# Recognizing an Arginine-Rich Helical Surface: A Nanobody and an Asp23/Gls24 Family Protein

The target is an Asp23/Gls24 family envelope stress response protein from *Nocardiopsis*; the sequence shown may be one domain of it.

Target sequence: MTGLGHAVARDPGGRTDIPPRVVERVAVQALREVPEAGPARSRVVRAWMSGDNVRLRLRITVRYRRSVTGVADRVRSHVRERVEWATGGRVHHVDIEIAELVR

Starting nanobody, numbered sequentially like the target: EVQLVESGGGQVETGGSLRLSCQASGSTSSIAFVAWFRQRPGKEREFVATIDSGDGEITYGSSVKGRFTISRDNAKSTVYLQMNSLKPEDTAVYYCYALARYSQSWGQGTQVTVSS

Predicted starting complex, target first:
């Protein structure tokens, strides 16, 4: 990972002490990048950090007449990838709550 | 893609000041936030400060709050870190980080050395 894929640029050797607030911003941005998904109206993301391990809870919307399971899976995968890249840590769990179906 | 170049590092005595710059190029309109991190020799990389590209919200690490100020100049696609009241424990390589819509980028780092 030569400064380029995940972790490495640049990962100058060690953990990143990134506050949960920054992790939450990364997660919200990643969520907005997933087609057919969107942030809920409130309490969109919560992050918990324990050493190198990250847990996330996201409250999302899913577009009307789309597969909720499929959209949720894409959100989980994309958010995990972006958060692990940004933090150098490991996302242990991404809990998805479907708050609303939207048109 | 976004490229980042840090500058402004150097050697300074305790109590002194330095201003670091992080100039972004490429797809800079897609940047969601910019952050500064630092790594002391043999230590873990630690968070210093961040500024949101949208609403400008700023967060500081506890060890630098009150001494460092992050700011931005959108016309120059540059984020600054003004470091005042420097201490020997601020000696580190300082890295700029940007999260963009489809990528993330780190700069190469700039050395800051604070002598007694």
């Amino acid at each position: 990972m030569t400064g380029l894929g995940h972790a490495v640029a640049r990962d100058p050797g060690g953990r990143t002490d990134i506050p949960p607030r920054v992790v939450e911003r990364v997660a919200v941005q990643a969520l907005r990048e997933v087609p057919e998904a969107g942030p809920a109206r409130s309490r969109v993301v919560r992050a918990w950090m324990s050493g190198d391990n990250v847990r996330l809870r996201l409250r999302i919307t899913v577009r009307y007449r789309r597969s909720v399971t499929g959209v949720a899976d894409r959100v989980r995968s994309h958010v995990r990838e972006r958060v692990e890249w940004a933090t150098g840590g490991r996302v242990h769990h991404v809990d998805i709550e479907i708050a609303e179906l939207v048109r | 893609e976004v490229q980042l170049v840090e500058s402004g590092g150097g050697q300074v005595e305790t109590g002194g000041s330095l201003r670091l710059s992080c100039q972004a190029s490429g797809s800079t309109s897609s940047i969601a936030f910019v952050a500064w991190f630092r790594q002391r020799p043999g230590k873990e990389r630690e968070f210093v400060a961040t500024i949101d590209s949208g609403d400008g919200e700023i967060t500081y690490g506890s060890s630098v709050k009150g001494r460092f100020t992050i700011s931005r100049d959108n016309a120059k696609s540059t984020v600054y870190l003004q470091m005042n009241s420097l201490k020997p424990e601020d000696t580190a390589v300082y890295y700029c980080y940007a999260l963009a819509r489809y990528s993330q980028s780190w700069g190469q780092g700039t050395q800051v050395t604070v002598s007694s």

The structures and the changes in binding described here are all computed; none has been measured.

## Design 1: F33M, G54F, L99Y, Q104Y

Four mutations enter together: F33M in CDR1, G54F in CDR2, and L99Y and Q104Y in CDR3. The starting nanobody has no reliable modelled placement on the target, so the contacts of the old residues cannot be stated.

As a result of F33M, G54F, L99Y and Q104Y, affinity is predicted to increase, and this design becomes the baseline. M33 now rests on the target's R25, and F54 lies at the edge of R32. Y99 packs against V26, Q29, W85 and A86, while Y104 packs on W85 and A86 and its side chain hydrogen-bonds to the backbone of W85. The two tyrosines probably help by offering aromatic surface to W85, but the four mutations cannot be separated.

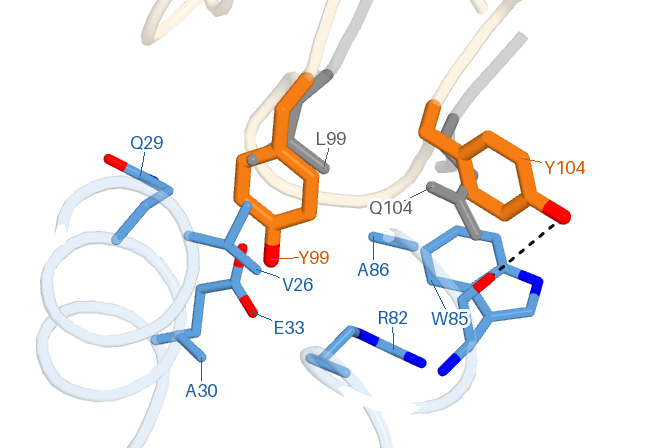
Close-up of L99Y and Q104Y near the target's V26, Q29, W85 and A86, with old side chains in gray, new ones in orange and target residues in blue. Throughout, dashed lines are the polar contacts of just the one model drawn; the discussion ignores those that don't recur across predictions.

## Design 2: M33F

This single mutation returns CDR1 position 33 to the phenylalanine of the starting sequence. In the baseline, M33 packs on the target's R25.

It is through M33F that the binder is modified, and its predicted affinity for the target rises by a large margin. F33 is carried forward. It reaches V22 and V26 as well as R25, and the whole binder shifts slightly in the model. D52 and D55 of CDR2 gain salt bridges with R32, while Y97 loses a hydrogen bond to the backbone of A86 and Y104 loses its packing on A86. A likely reason is that the aromatic ring covers the two valines and the arginine better than methionine's flexible chain.

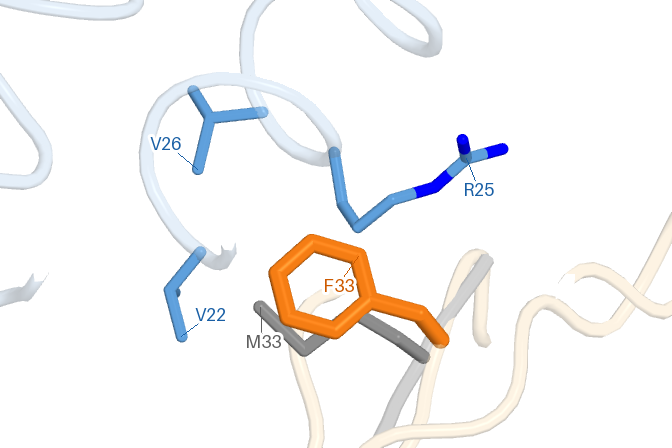
Close-up of M33F beside the target's V22, R25 and V26.

## Design 3: F33L, D52Y, Y99I, S105T

Three of these four mutations fall on residues with substantial contacts. F33 packs on the target's V22, R25 and V26; D52 packs on R25 and forms salt bridges with R25 and R32; Y99 packs on V26, Q29, W85 and A86. S105, in CDR3, has no steady contact.

Entry note: the F33L, D52Y, Y99I, S105T variant of this binder is predicted to bind the target far less tightly than the baseline, which stays in place. The model no longer settles on a trustworthy placement, so no new contacts can be read. The loss of a negative charge facing two arginines, along with two aromatic rings, plausibly contributes, though no single mutation can be blamed.

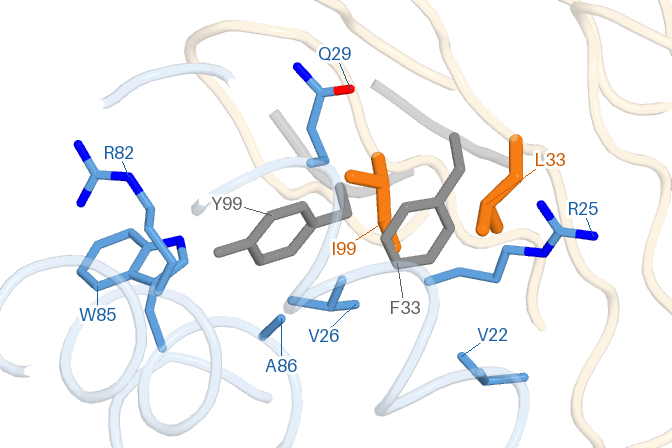
Close-up of Y99I and F33L with the target's V22, R25, V26, Q29, R82, W85 and A86.

## Design 4: Y97F, R101K

Both mutations are in CDR3. Y97 has no steady contact in the baseline. R101 packs on the target's E33 and forms a salt bridge with it, while its backbone hydrogen-bonds to R82.

As a result of Y97F and R101K, affinity is predicted to increase, and both mutations are kept. F97 now packs on L4, a match of two nonpolar side chains that may account for some of the gain. K101 keeps its packing on E33 and its backbone hydrogen bond to R82, but the salt bridge is no longer seen. The contacts therefore explain the improvement only in part, and the two mutations are not separated.

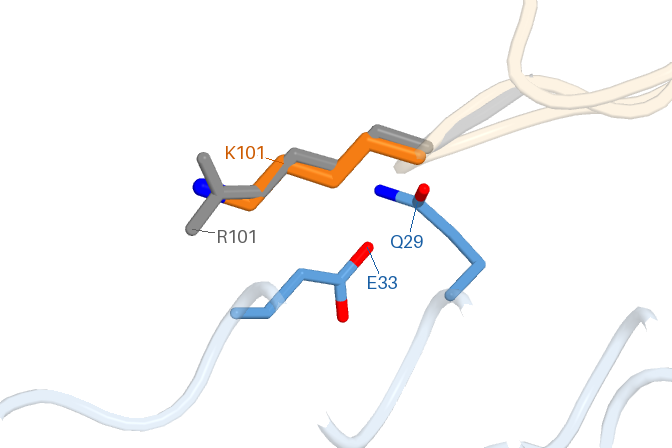
Close-up of R101K near the target's Q29 and E33.

## Design 5: D55I, Y102F

D55, in CDR2, forms salt bridges with the target's R25 and R32. Y102, in CDR3, makes only light contact with R82 and W85.

It is through D55I and Y102F that the binder is modified, and its predicted affinity for the target falls steeply. The baseline is unchanged. The variant has no dependable modelled interface. Isoleucine cannot replace a negative charge between two arginines, which is the more obvious liability, but the part played by Y102F remains unknown.

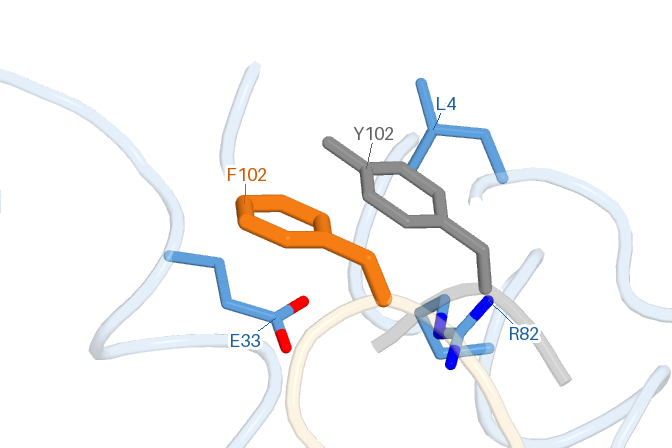
Close-up of Y102F with the target's L4, E33 and R82.

## Design 6: T50G, Y99I, S103G, S105W

T50, in CDR2, lightly touches the target's R25. In CDR3, Y99 packs on V26, Q29, W85 and A86, S103 grazes W85, and S105 has no steady contact.

Entry note: the T50G, Y99I, S103G, S105W variant of this binder is predicted to bind the target far less tightly than the baseline, which is retained. Again the model gives no placement firm enough to interpret. Y99 has the broadest contacts of the four, and isoleucine lacks its aromatic ring; that may matter most, but the other three mutations could also contribute.

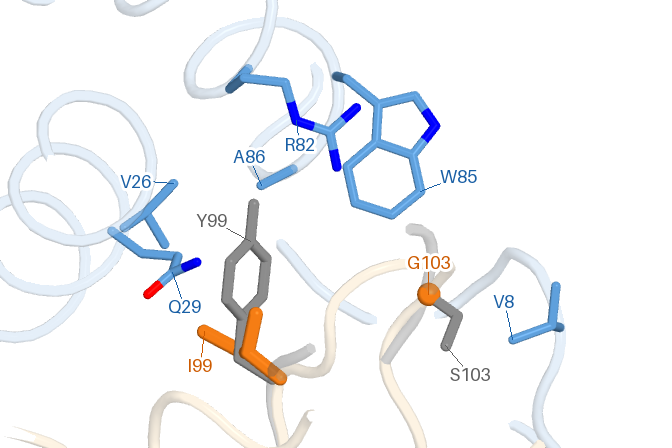
Close-up of Y99I and S103G, with the variant laid onto the earlier design's pose, near the target's V26, Q29, W85 and A86.

## Design 7: A100T, Y104Q

These CDR3 mutations include a return to the starting residue at position 104. A100 lightly touches the target's R82, and Y104 packs on L4 and W85.

As a result of A100T and Y104Q, affinity is predicted to increase, and the pair joins the baseline. T100 makes light contact with W85 as well as R82. Q104 packs on G3, W85 and A86, giving up L4. These are modest rearrangements that do not clearly explain the gain, and the design does not show which mutation matters more.

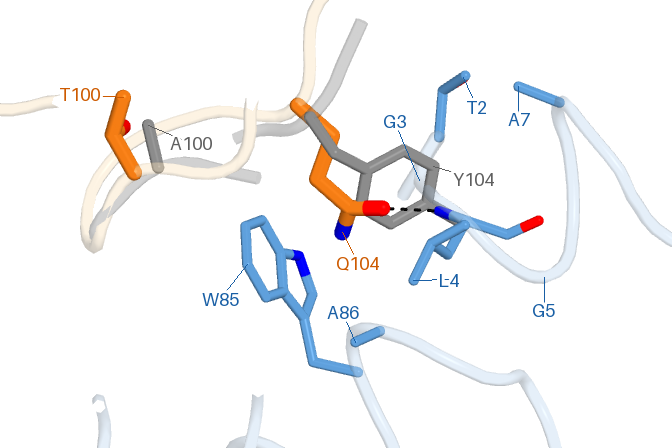
Close-up of Y104Q and A100T near the target's G3, L4, W85 and A86.

## Design 8: D55G

D55 is mutated alone. In the current baseline it forms a salt bridge with the target's R25.

It is through D55G that the binder is modified, and its predicted affinity for the target falls by a large margin, so D55 stays. No reliable placement remains. Glycine has neither the negative charge nor a side chain to carry one, and with nothing else altered, the predicted loss can be assigned to this position.

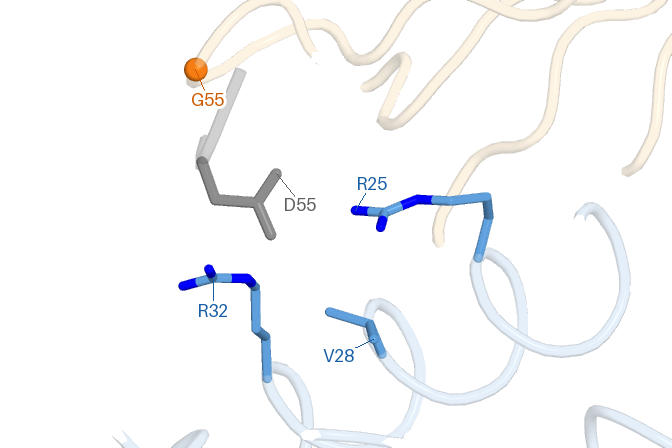
Close-up of D55G with the target's R25, V28 and R32.

## Design 9: Q104S

Q104 packs on the target's G3, W85 and A86. This mutation tests a smaller polar residue there.

Entry note: the Q104S variant of this binder is predicted to bind the target less tightly than the baseline, which keeps Q104. The side chain of S104 hydrogen-bonds to the backbone of L4, but the packing made by glutamine is gone. Elsewhere, Y99 gains a hydrogen bond to R82 and loses its packing on A86, while W106 gains packing on T16. Serine is probably too short to cover the same surface, and the new hydrogen bonds do not appear to compensate.

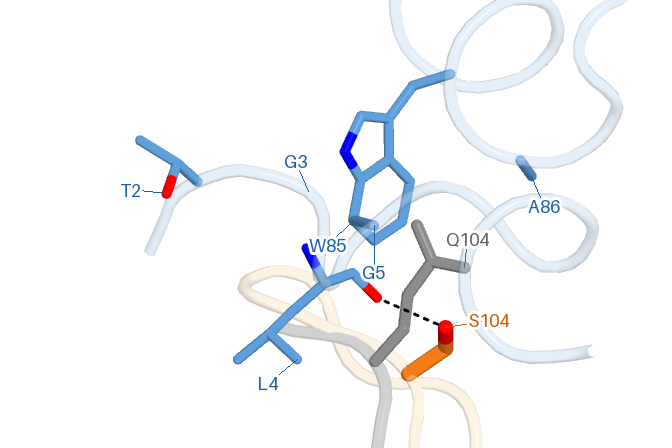
Close-up of Q104S near the target's G3, L4, W85 and A86.

## Design 10: Y99Q

Y99 packs on the target's V26, Q29, W85 and A86. Here it is the only residue altered.

As a result of Y99Q, affinity is predicted to decrease sharply, and the baseline stands. The modelled complex loses its definition, leaving no contacts to compare. Glutamine can still form hydrogen bonds, but it has no aromatic ring to set against W85 and V26, which is a reasonable explanation for the loss.

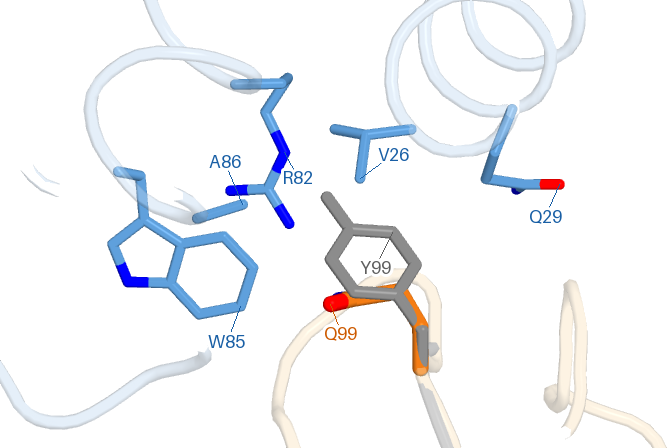
Close-up of Y99Q, with the variant laid onto the earlier design's pose, near the target's V26, Q29, R82, W85 and A86.

## Design 11: T59P, S103K

T59, in CDR2, packs on the target's R21. S103, in CDR3, lightly touches W85.

It is through T59P and S103K that the binder is modified, and its predicted affinity for the target falls heavily. Neither mutation is adopted. The model offers no clear interface for the variant. Lysine brings positive charge to a surface already rich in arginine, a possible source of repulsion, but T59P may be equally or more responsible.

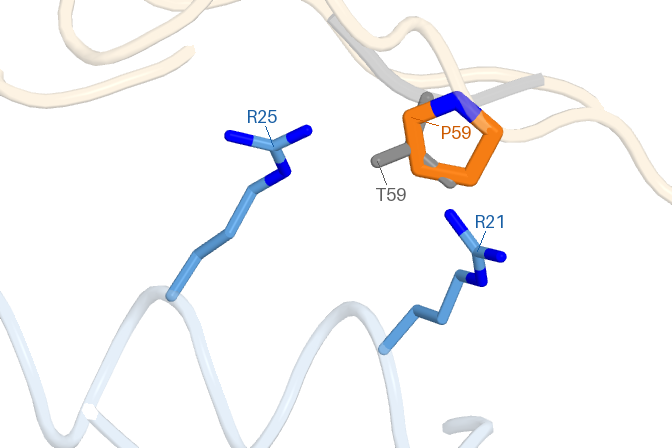
Close-up of T59P with the target's R21 and R25.

## Design 12: T100Y, Y102L

T100 and Y102, both in CDR3, each make light contact with the target's R82 and W85.

Entry note: the T100Y, Y102L variant of this binder is predicted to bind the target far less tightly than the baseline, which is unchanged. Y100 finds no steady contact, whereas L102 keeps the light touches of its predecessor. Other contacts disappear: the backbone hydrogen bond between the binder's R45 and the target's D17, Y99's packing on A86, and the hydrogen bond from K101's backbone to R82. The much bulkier tyrosine at position 100 may disturb the loop, although the paired mutations leave this unproven.

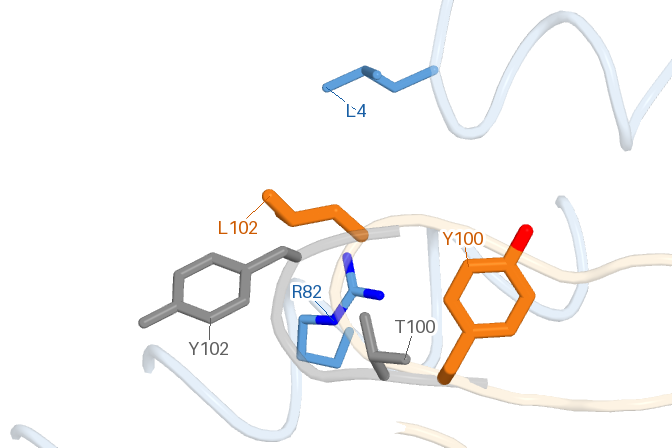
Close-up of Y102L and T100Y near the target's L4 and R82.

## Design 13: F33M, E57L

F33 packs on the target's V22, R25 and V26. E57, in CDR2, packs on R25.

As a result of F33M and E57L, affinity is predicted to decrease greatly, and both original residues remain in the baseline. The variant's placement is too uncertain to interpret. E57L removes a negative charge beside R25, while F33M removes an aromatic ring; either could contribute.

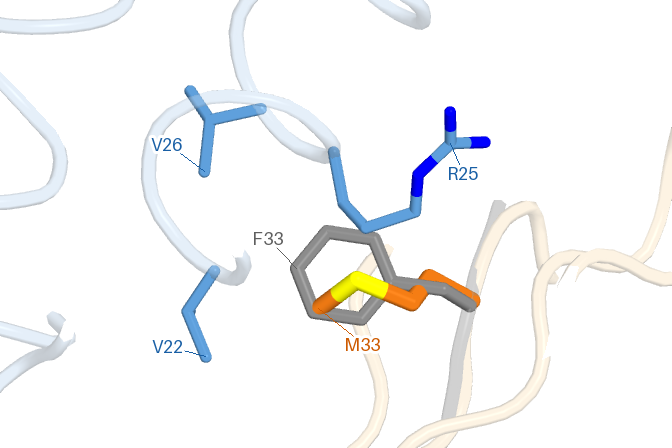
Close-up of F33M, with the variant laid onto the earlier design's pose, near the target's V22, R25 and V26.

## Design 14: D52T, F97L

D52 packs on the target's R25 and forms salt bridges with R25 and R32. F97 no longer has a steady contact in the current baseline.

It is through D52T and F97L that the binder is modified, and its predicted affinity for the target drops far below the baseline's. The baseline is kept. No well-defined interface survives in the model. Threonine is polar but uncharged, so it cannot replace the salt bridges of D52; this is the likelier cause, though F97L is not excluded.

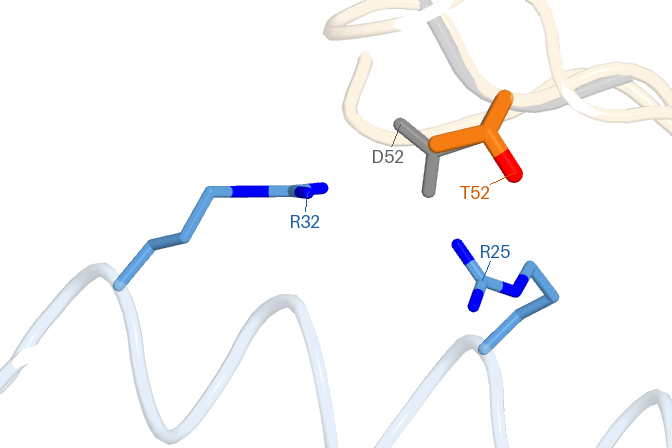
Close-up of D52T, with the variant laid onto the earlier design's pose, beside the target's R25 and R32.

## Design 15: A32S, D52E, F97L, Q104L

A32, in CDR1, packs on the target's Q29. D52 packs on R25 and bridges R25 and R32, Q104 packs on G3, W85 and A86, and F97 has no steady contact.

Entry note: the A32S, D52E, F97L, Q104L variant of this binder is predicted to bind the target far less tightly than the baseline, which again holds its place. The binder adopts a different pose. S32 lightly touches R25, E52 forms salt bridges with R21 and R25, L97 remains without steady contact, and L104 packs on V26 and Q29. Glutamate preserves the charge of aspartate but is longer, which may favor different arginine partners. The cause of the altered pose cannot be assigned to one mutation.

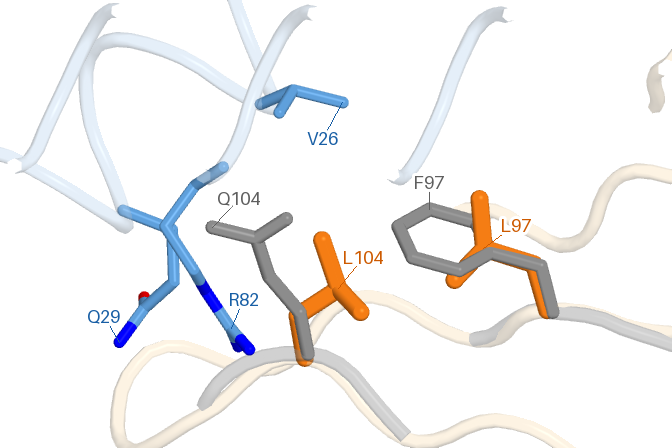
Close-up of Q104L and F97L, with the old binder laid onto the new pose, near the target's V26, Q29 and R82.

## Design 16: E57D, F97Y

E57 packs on the target's R25, and F97 has no steady contact.

As a result of E57D and F97Y, affinity is predicted to decrease strongly, so neither mutation is retained. D57 packs on R25, forms a salt bridge with it and hydrogen-bonds to it through its backbone; Y97 packs on V22. The pose shifts, with T50 packing on R25, T59 hydrogen-bonding to R25 and W106 packing on D11. In exchange, D52 loses its packing on R25, D55 its salt bridge with R25, and K101 its packing on E33. The new contacts around R25 may come at the expense of a better-distributed set.

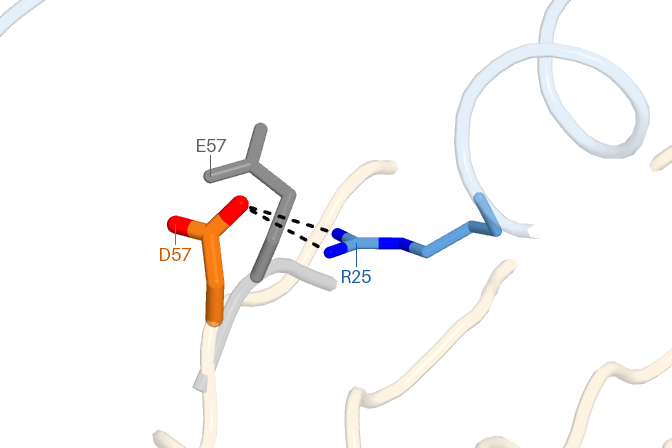
Close-up of E57D beside the target's R25.

## The Best Design

The strongest prediction belongs to Design 7, which is expected to bind far more tightly than the starting nanobody. It differs from the start by G54F, Y97F, L99Y, A100T and R101K, and its modelled interface is well defined.

Final nanobody sequence: EVQLVESGGGQVETGGSLRLSCQASGSTSSIAFVAWFRQRPGKEREFVATIDSFDGEITYGSSVKGRFTISRDNAKSTVYLQMNSLKPEDTAVYYCFAYTKYSQSWGQGTQVTVSS

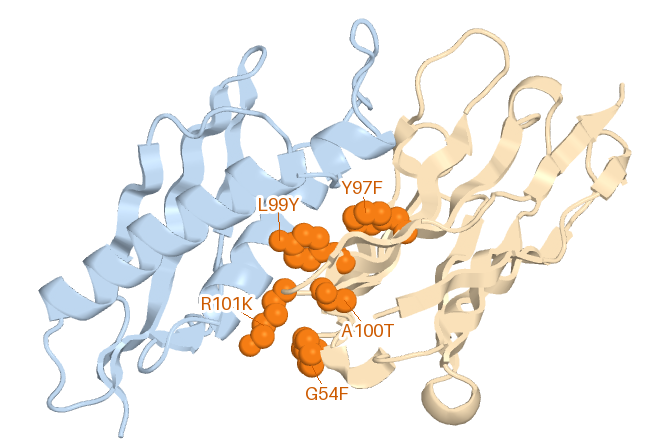
The whole final complex, with the target in pale blue, the binder in pale orange and the side chains that differ from the start as orange spheres.

## What This Target Wants from a Binder

The predictions favor a binder that combines acidic side chains for the target's arginines with aromatic side chains for its neighboring nonpolar surface.

In CDR2, D52 and D55 answer R25 and R32. The case for D55 is strongest, because glycine alone is predicted to cause a large loss. At position 52, tyrosine, threonine and glutamate all accompany large losses, but always with other mutations. E57 supports R25; leucine and aspartate both fare poorly there, again in company. Charge alone is therefore not a sufficient guide: length and position may matter too. F54 packs on R32, but its separate value is untested.

Two aromatic positions stand out. F33 covers V22, R25 and V26, and is clearly favored over methionine in a direct comparison. Y99 spans V26, Q29, W85 and A86, and its replacement by glutamine alone is predicted to be very damaging. Leucine at 33 and isoleucine at 99 also appear only in designs with large losses.

Position 104 favors a side chain that can pack near W85 and A86. Glutamine is preferred to serine when tested alone; tyrosine also appears in improving designs, so an aromatic residue is not excluded. K101 packs on E33 and uses its backbone to reach R82. At position 97, phenylalanine is retained, but its lack of steady contact in the final model leaves its role unclear.

The main things to avoid are removing the acids facing R25 and R32, and replacing F33 or Y99 with side chains that lack a ring. Bulk at position 100, proline at 59 and lysine at 103 also deserve caution, although each was tried only alongside another mutation. Finally, a new hydrogen bond or salt bridge is no guarantee of a better prediction: it has to fit without costing the contacts around it.